Mutating a minibinder against a solute-binding protein

The target was a solute-binding protein family 3/N-terminal domain-containing protein from Gammaproteobacteria.

Target sequence: MKSNLIVFVFIALFSTTVQSEVSVFALDIPGLHQKDGKGEYDKIISKAVVQSGKAKVVVLPPARAEAEFTKCNNCCLSPANKNPDFYEYGDNVVVTKAMSVAKVYIFTGKGEAIISDLKGLAGKNVGARNGMPYGKKFDASGISPKLVSDIKTNIKKIDSGRIDAFIAYYPDAYTVFEELGIDPYPHDVEHPIAVHPDSLICRGTGAGFIKEFNAAVH

Starting binder sequence: YRFAFRPGFNPADEGDYRDAIRQYYEALRQLRRALDSDDPDLDDIEVLIEQLEYYYVLIEASRRARR

Modelled complex:
């Protein structure tokens, strides 16, 4: 005498497909990625995937953002690409549509001659922001740069004569020049030393995330 | 690419792990030298702190991957 009233519980499996939030590790870059979220890339990523709750942006010093990407899954690095002139990422890393294209320049001091190529830097003291990828030509040049944390420090050092030139990106450097109310330092606008498509690179986010981001970038 | 930025870093590779440790100690040595200077350059100190944080993250990732 035990009634088999094993009712029944139709547990409706509500497959709420909760996708894990993608972490976008972003290099702190003036005008592009800022902790206040007001950079141009912050706005693009927000409209594409953050406002819908699919991603969050974590702005970090460049080297730190790159280190976090080394160890993460379901994550992206911004800005980056898979161009072999800059990186050697494998098939487990997928690149998105580029948000923009950045250019690497050699800047010289006010009133000094323009230097158009890496050979012109021989024997000079060269500043460069720590953690920024300037391309394999720069890396192989034999130049041992004086590393700095930001472009403002390059400017301080070139104005004081502690460096003769610095390597920086357009538009990053121009944002800093504008913020300081100064004219651009001499550089060869026509001959950047490298060109960097500014994409996300992602690991383990799935094709749907990539397609959604790409559809929103114009 | 800079020497500190290792896009080819493999957390599971012992050689990469040992190199990250070596680079951490070298950055630490340089930080100590900078702090011992009569007129410490705070800009250099800031870069060295960034490099120490970078190598620490790589070392931590390697220890996790190699267990």
């Amino acid at each position: 005498m035990k009634s088999n009233l094993i009712v029944f519980v139709f547990i409706a499996l509500f497959s709420t497909t909760v996708q894990s939030e993608v972490s976008v590790f972003a290099l702190d870059i003036p005008g592009l990625h800022q902790k206040d979220g007001k950079g141009e890339y912050d706005k693009i990523i927000s409209k594409a995937v953050v406002q819908s709750g699919k991603a969050k942006v974590v702005v970090l010093p460049p080297a730190r953002a790159e280190a976090e990407f080394t160890k993460c899954n379901n994550c992206c690095l911004s800005p980056a690409n898979k161009n072999p002139d800059f990186y050697e990422y494998g098939d487990n890393v997928v690149v998105t549509k580029a948000m923009s294209v950045a250019k690497v320049y050699i800047f010289t001091g006010k009133g000094e001659a323009i230097i158009s190529d890496l050979k012109g830097l021989a024997g000079k003291n060269v500043g460069a922001r720590n953690g920024m990828p300037y391309g394999k030509k720069f890396d192989a040049s034999g130049i041992s740069p004086k590393l700095v944390s930001d472009i403002k420090t390059n400017i301080k050092k070139i104005d004081s004569g502690r460096i003769d030139a610095f390597i920086a990106y357009y538009p990053d450097a121009y944002t800093v020049f504008e913020e300081l109310g100064i004219d651009p330092y001499p550089h060869d606008v026509e001959h950047p030393i490298a060109v960097h498509p500014d994409s996300l690179i992602c690991r383990g986010t799935g094709a749907g995330f990539i397609k959604e981001f790409n559809a929103a970038v114009h | 690419y800079r020497f500190a930025f290792r896009p080819g870093f493999n957390p599971a590779d012992e050689g990469d792990y040992r190199d990250a440790i070596r680079q951490y100690y070298e950055a630490l040595r340089q930080l100590r030298r900078a702090l011992d200077s009569d007129d410490p350059d705070l800009d250099d100190i800031e870069v060295l702190i960034e490099q120490l944080e970078y190598y620490y993250v790589l070392i931590e990732a390697s220890r996790r991957a190699r267990r």

All the structures and outcomes that follow were computed predictions, and none was measured.

Step 1 was R2E+D41R+E50A. In the binder's loops, Arg2 grazed the target's Asp139 and Leu147, and Asp41 formed a salt bridge with Lys157. Glu50, on the binder's second helix, hydrogen-bonded to the target's Asn130 and Ser149. Predicted affinity fell sharply relative to the starting design, which remained our reference, the best design so far. The variant could not be placed reliably, but a positive charge facing Lys157 and the loss of those hydrogen bonds were both plausible causes.

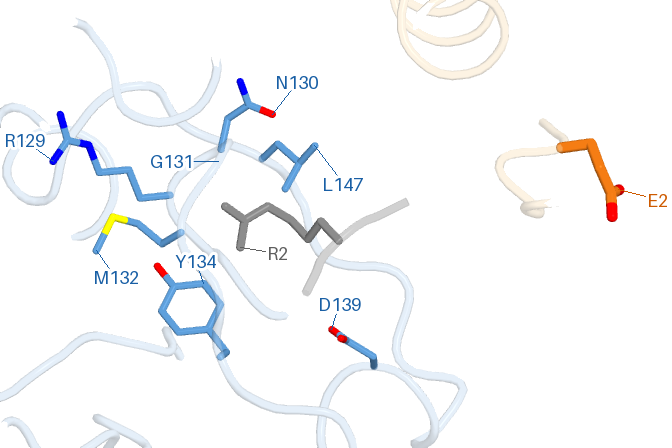
R2E laid onto the earlier pose near target Asp139 and Leu147, with the old side chain gray, the new one orange and target residues blue. Throughout, dashed lines are the polar contacts of just the one model drawn; the text follows the consensus of the predictions, so the two can differ.

Step 2 was F5R+E53D+V57I. The binder's loop residue Phe5 rested against the target's Glu66, Tyr87 and Pro133. On the second helix, Glu53 just reached target Arg64, while Val57 lay against Arg64, Ala67 and Lys71. This variant was predicted to bind more avidly and became the reference. Arg5 now formed a salt bridge with Glu66, Asp53 formed one with Arg64, and Ile57 kept valine's partners. Better charge pairing probably helped, though no mutation could be credited alone.

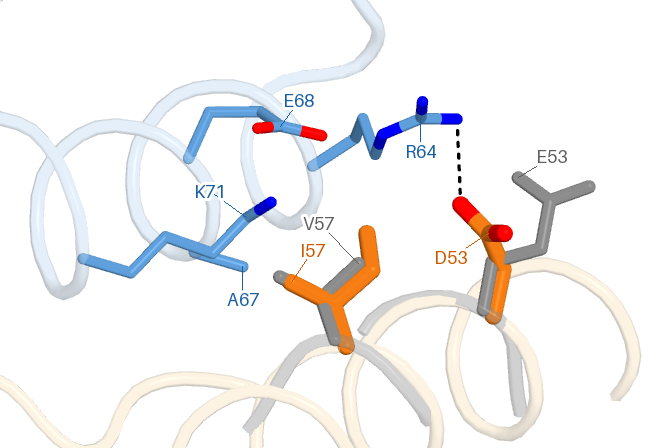
V57I and E53D with target Arg64, Ala67, Glu68 and Lys71.

Step 3, R5D+L58F, changed the binder's Arg5, paired with target Glu66, and its second-helix Leu58, seated on target Ala67 and Thr70. With these mutations, the design became a much weaker binder in the prediction. The pose shifted: Asp5 only grazed target Glu88, and both Phe58 and the binder's Phe9 were off Thr70. An acid at position 5 may have been repelled by Glu66.

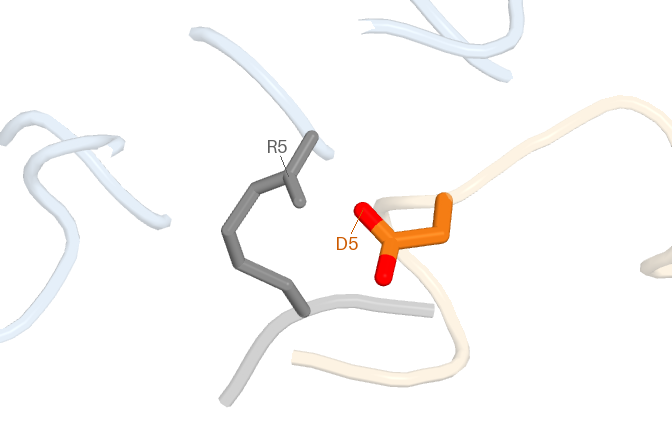
R5D, with the old binder laid onto the new pose.

Step 4 was P7T+D44Q+E50K. The binder's loop residue Pro7 touched target Tyr87, its helical Asp44 paired with Lys157, and its Glu50 bonded to Asn130 and Ser149. Predicted binding was severely impaired. No dependable pose emerged, but the changes removed acids from a helix facing several target lysines, which probably spoiled the charge match.

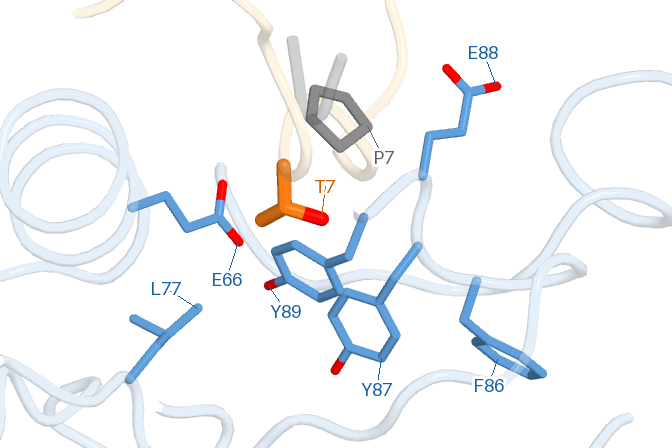
P7T with target Tyr87, Glu88 and Tyr89.

Step 5 was F3D+I57W. The binder's loop residue Phe3 nestled against target Phe138, Pro145 and Leu147, and its Ile57 against Arg64, Ala67 and Lys71. Set against the reference, the variant's computed binding was far inferior. Asp3 found no lasting partner and Trp57 kept only Arg64, although the binder's Tyr1, Arg2 and Ala4 gained contacts. Aspartate presumably suited the nonpolar patch poorly, and tryptophan may have been too bulky for its site.

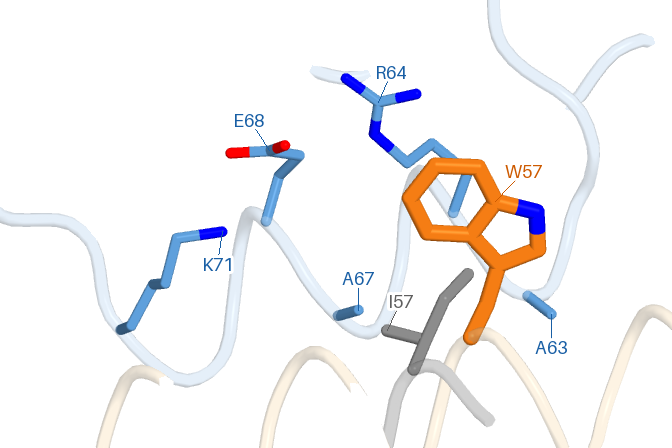
I57W with target Arg64, Ala67 and Lys71.

Step 6 was R6M+Q23L+I49L, in the binder's opening loop, first helix and second helix respectively. None of the old residues touched the target consistently. The predicted outcome was an improvement in binding, and this became the reference. Met6 only brushed target Glu66 and Thr70, and neither leucine engaged. Elsewhere, binder Arg2 gained a hydrogen bond to the backbone of target Ile143, binder Phe3 reached Ala63 and Asn130, and binder Asp44 lost Lys157. The mutated residues' own contacts did not explain the gain.

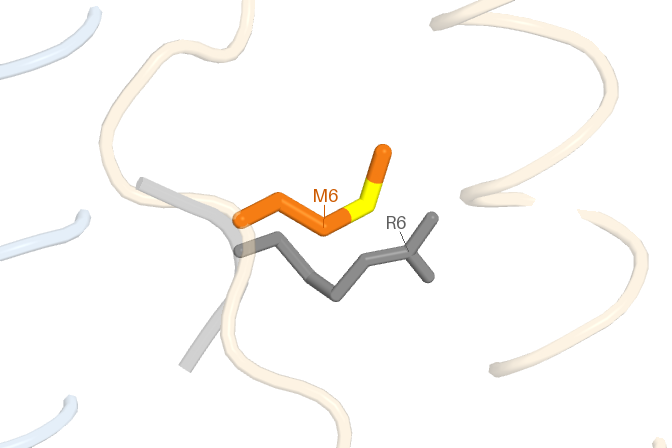
R6M on the binder, with no target residue near enough to draw.

Step 7 was R5Y+V47I+Y54F. Besides pairing with target Glu66, Arg5 lay against Gly131 and Pro133. On the binder's second helix, Val47 touched target Asn130, Leu147 and Val148, while Tyr54 covered target Ala63, Glu66 and Ala67 and hydrogen-bonded to Glu66. Modelled affinity dropped far below the reference. The pose was uncertain, but removing both the charge and the hydroxyl that engaged Glu66 could have been costly.

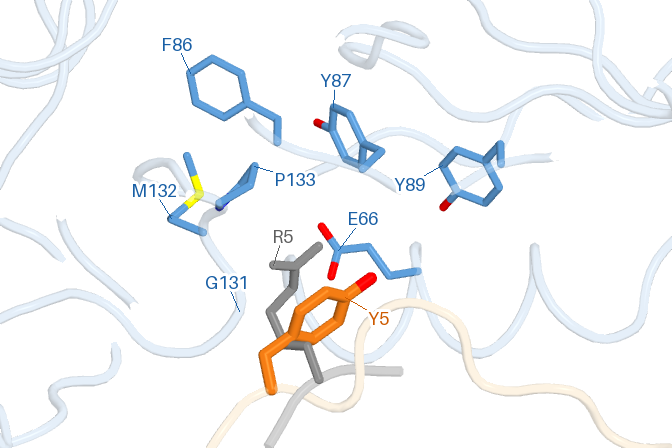
R5Y with target Glu66, Gly131 and Pro133.

Step 8 was D43E+E50D+L58F. On the second helix, Asp43 touched target Thr153 and formed a salt bridge with Lys157, Glu50 bonded to target Asn130 and Ser149, and Leu58 sat on target Ala67 and Thr70. The variant was expected to bind far less avidly than the reference. Glu43 traded its salt bridge for a hydrogen bond to Ser149, Asp50 held only Asn130, and Phe58 kept leucine's partners. Charge was conserved, which suggested that side-chain length and shape mattered too.

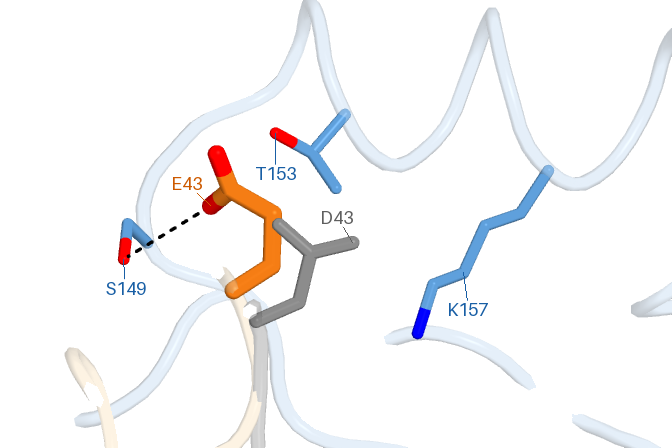
D43E with target Ser149, Thr153 and Lys157.

Step 9 was F3W+P11L+V47I. In the binder's loop, Phe3 lay against target Ala63, Asn130 and Gly131, and Pro11 skimmed target Thr70. Binder Val47 touched Asn130, Leu147 and Val148. Once these mutations were in, the design was a weaker predicted binder. Trp3 moved to target Leu147, Leu11 reached Lys71, and Ile47 added Ser149. However, the binder's Arg2, Pro7 and Asp43 lost interactions, so the larger side chains may have disturbed the surrounding fit.

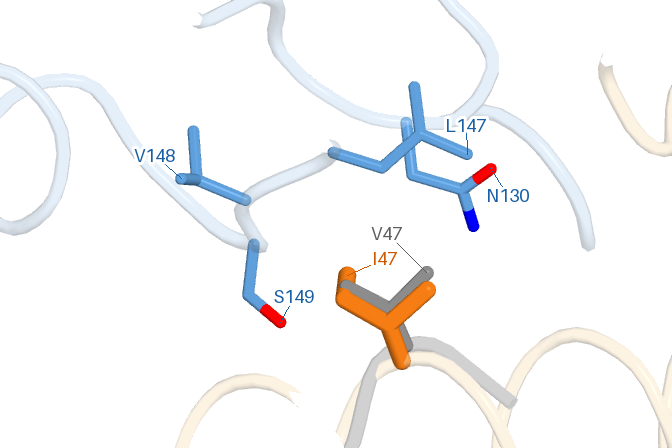
V47I with target Asn130, Leu147, Val148 and Ser149.

Step 10 was M6L+Q51L+L58F. Binder Met6 brushed target Glu66 and Thr70, Gln51 on the second helix hydrogen-bonded to target Asn130, and Leu58 rested on target Ala67 and Thr70. Computed binding was impaired. Leu6 had no stable contact, Leu51 leaned on Asn130 and Leu147, and Phe58 kept the same neighbors. Binder Phe3 also left its site for Leu147. That move and the missing hydrogen bond may have outweighed the gains, including a restored salt bridge from binder Asp44 to Lys157.

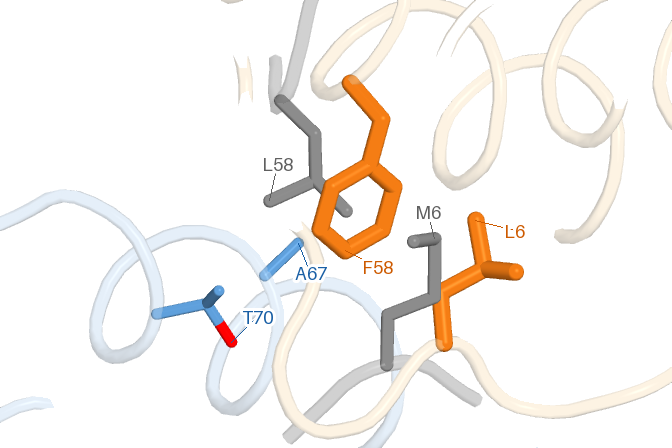
L58F and M6L with target Ala67 and Thr70.

Step 11 was F9V+E50I+L58R. The binder's loop residue Phe9 touched target Thr70, its Leu58 touched Ala67 and Thr70, and its Glu50 bonded to Asn130 and Ser149. Compared with the reference, predicted binding proved far inferior. Val9 and Ile50 made only glancing contacts, Arg58 made no steady one, and binder Arg5 lost its salt bridge to Glu66. New contacts from binder Pro7 apparently could not replace the lost packing and polar bonds.

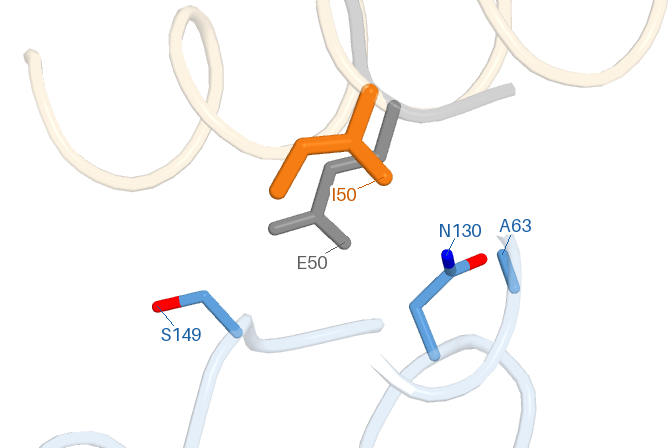
E50I with target Ala63, Asn130 and Ser149.

Step 12 was R2F+E50R+L58M. Binder Arg2 hydrogen-bonded to the backbone of target Ile143, while Glu50 held target Asn130 and Ser149, and Leu58 met target Ala67 and Thr70. The result was a steep decline in modelled binding. With no trustworthy pose the cause was unclear, although arginine could not have accepted hydrogen bonds as glutamate did.

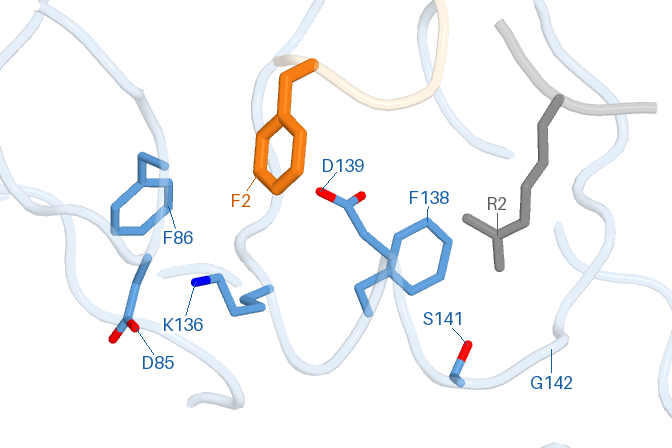
R2F laid onto the earlier pose, near target Phe86, Phe138 and Asp139.

Step 13 was R2M+E46D+E50R. Binder Arg2 again started from its bond to Ile143, and Glu50 from its bonds to Asn130 and Ser149. Glu46, a turn earlier on the binder's helix, also touched Ser149. Expected affinity decreased greatly relative to the reference, and the binder could not be positioned with confidence. As in the previous step, both Arg2 and Glu50 were replaced, so their effects could not be separated.

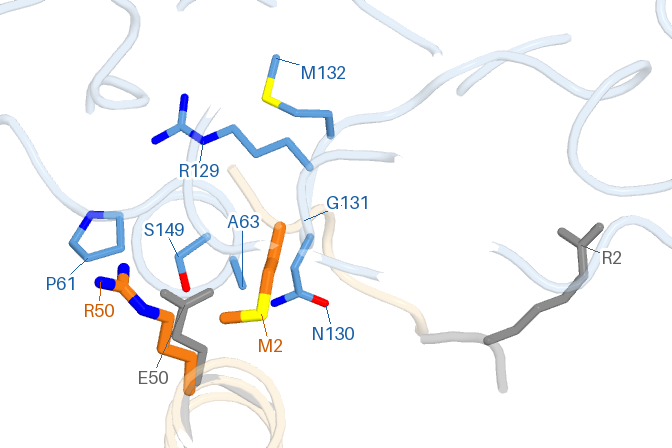
R2M and E50R laid onto the earlier pose, near target Ala63, Asn130 and Ser149.

Step 14 was Y1F+R5E+L58Y. The binder's terminal Tyr1 touched target Leu147 and made a backbone hydrogen bond to Ser144. Its Arg5 engaged Glu66, Gly131 and Pro133, and its Leu58 met Ala67 and Thr70. The variant was predicted to bind much less avidly than the reference. There was no reliable pose, but repulsion between the new Glu5 and target Glu66 would fit what we saw with aspartate.

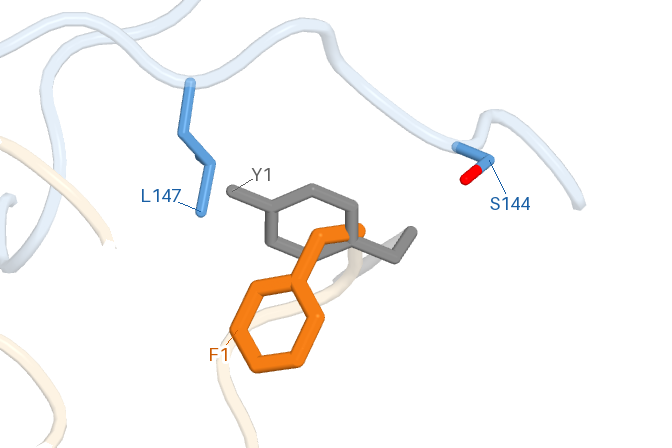
Y1F with target Ser144 and Leu147.

Step 15 was A4V+R5K. In the binder's loop, Ala4 had no regular partner, while Arg5 paired with target Glu66 and lay against Gly131 and Pro133. With these mutations, the design became a tighter predicted binder and the new reference. Val4 stayed unengaged. Lys5 kept the salt bridge and added a hydrogen bond to the backbone of Gly131. That may have helped, though the mutations were not tested separately, and the binder lost the links from Arg2 to Ile143, Pro7 to Tyr89, and the Tyr54 hydrogen bond to Glu66.

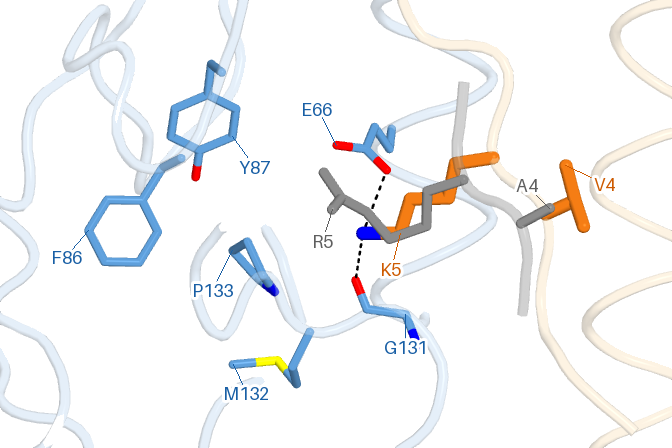
R5K and A4V with target Glu66, Gly131 and Pro133.

That design was the best overall, with predicted binding far better than the start. It carried A4V+F5K+R6M+Q23L+I49L+E53D+V57I, accumulated in steps 2, 6 and 15.

Final binder sequence: YRFVKMPGFNPADEGDYRDAIRLYYEALRQLRRALDSDDPDLDDIEVLLEQLDYYYILIEASRRARR

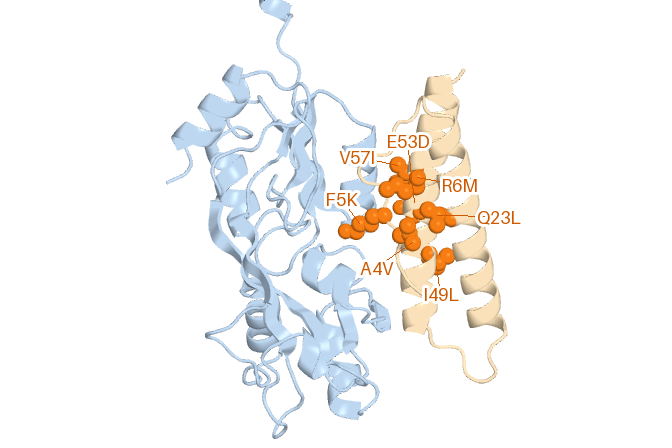
The final complex, with the target pale blue, the binder pale orange and the changed side chains as orange spheres.

So what did this target want? Mutations always came in groups, so each preference is an inference. The predictions favored acids at binder positions 41, 43 and 44, facing the target's Lys146, Lys156 and Lys157, and Asp53 opposite target Arg64. They favored Glu50 hydrogen-bonding to target Asn130 and Ser149, supported by binder Gln51, and a positive residue at position 5 for target Glu66. For packing, they favored Phe3 against target Ala63, Asn130 and Gly131, Val47 on the target strand at Leu147 and Val148, and the binder's Phe9, Tyr54, Ile57 and Leu58 along the target helix from Ala63 to Lys71.

The predictions went against variants with an acid at binder position 5, tryptophan at 3 or 57, aspartate at 3, or isoleucine at 47. They also went against every variant that replaced the binder's Glu50 or Leu58, even with a chemically similar side chain.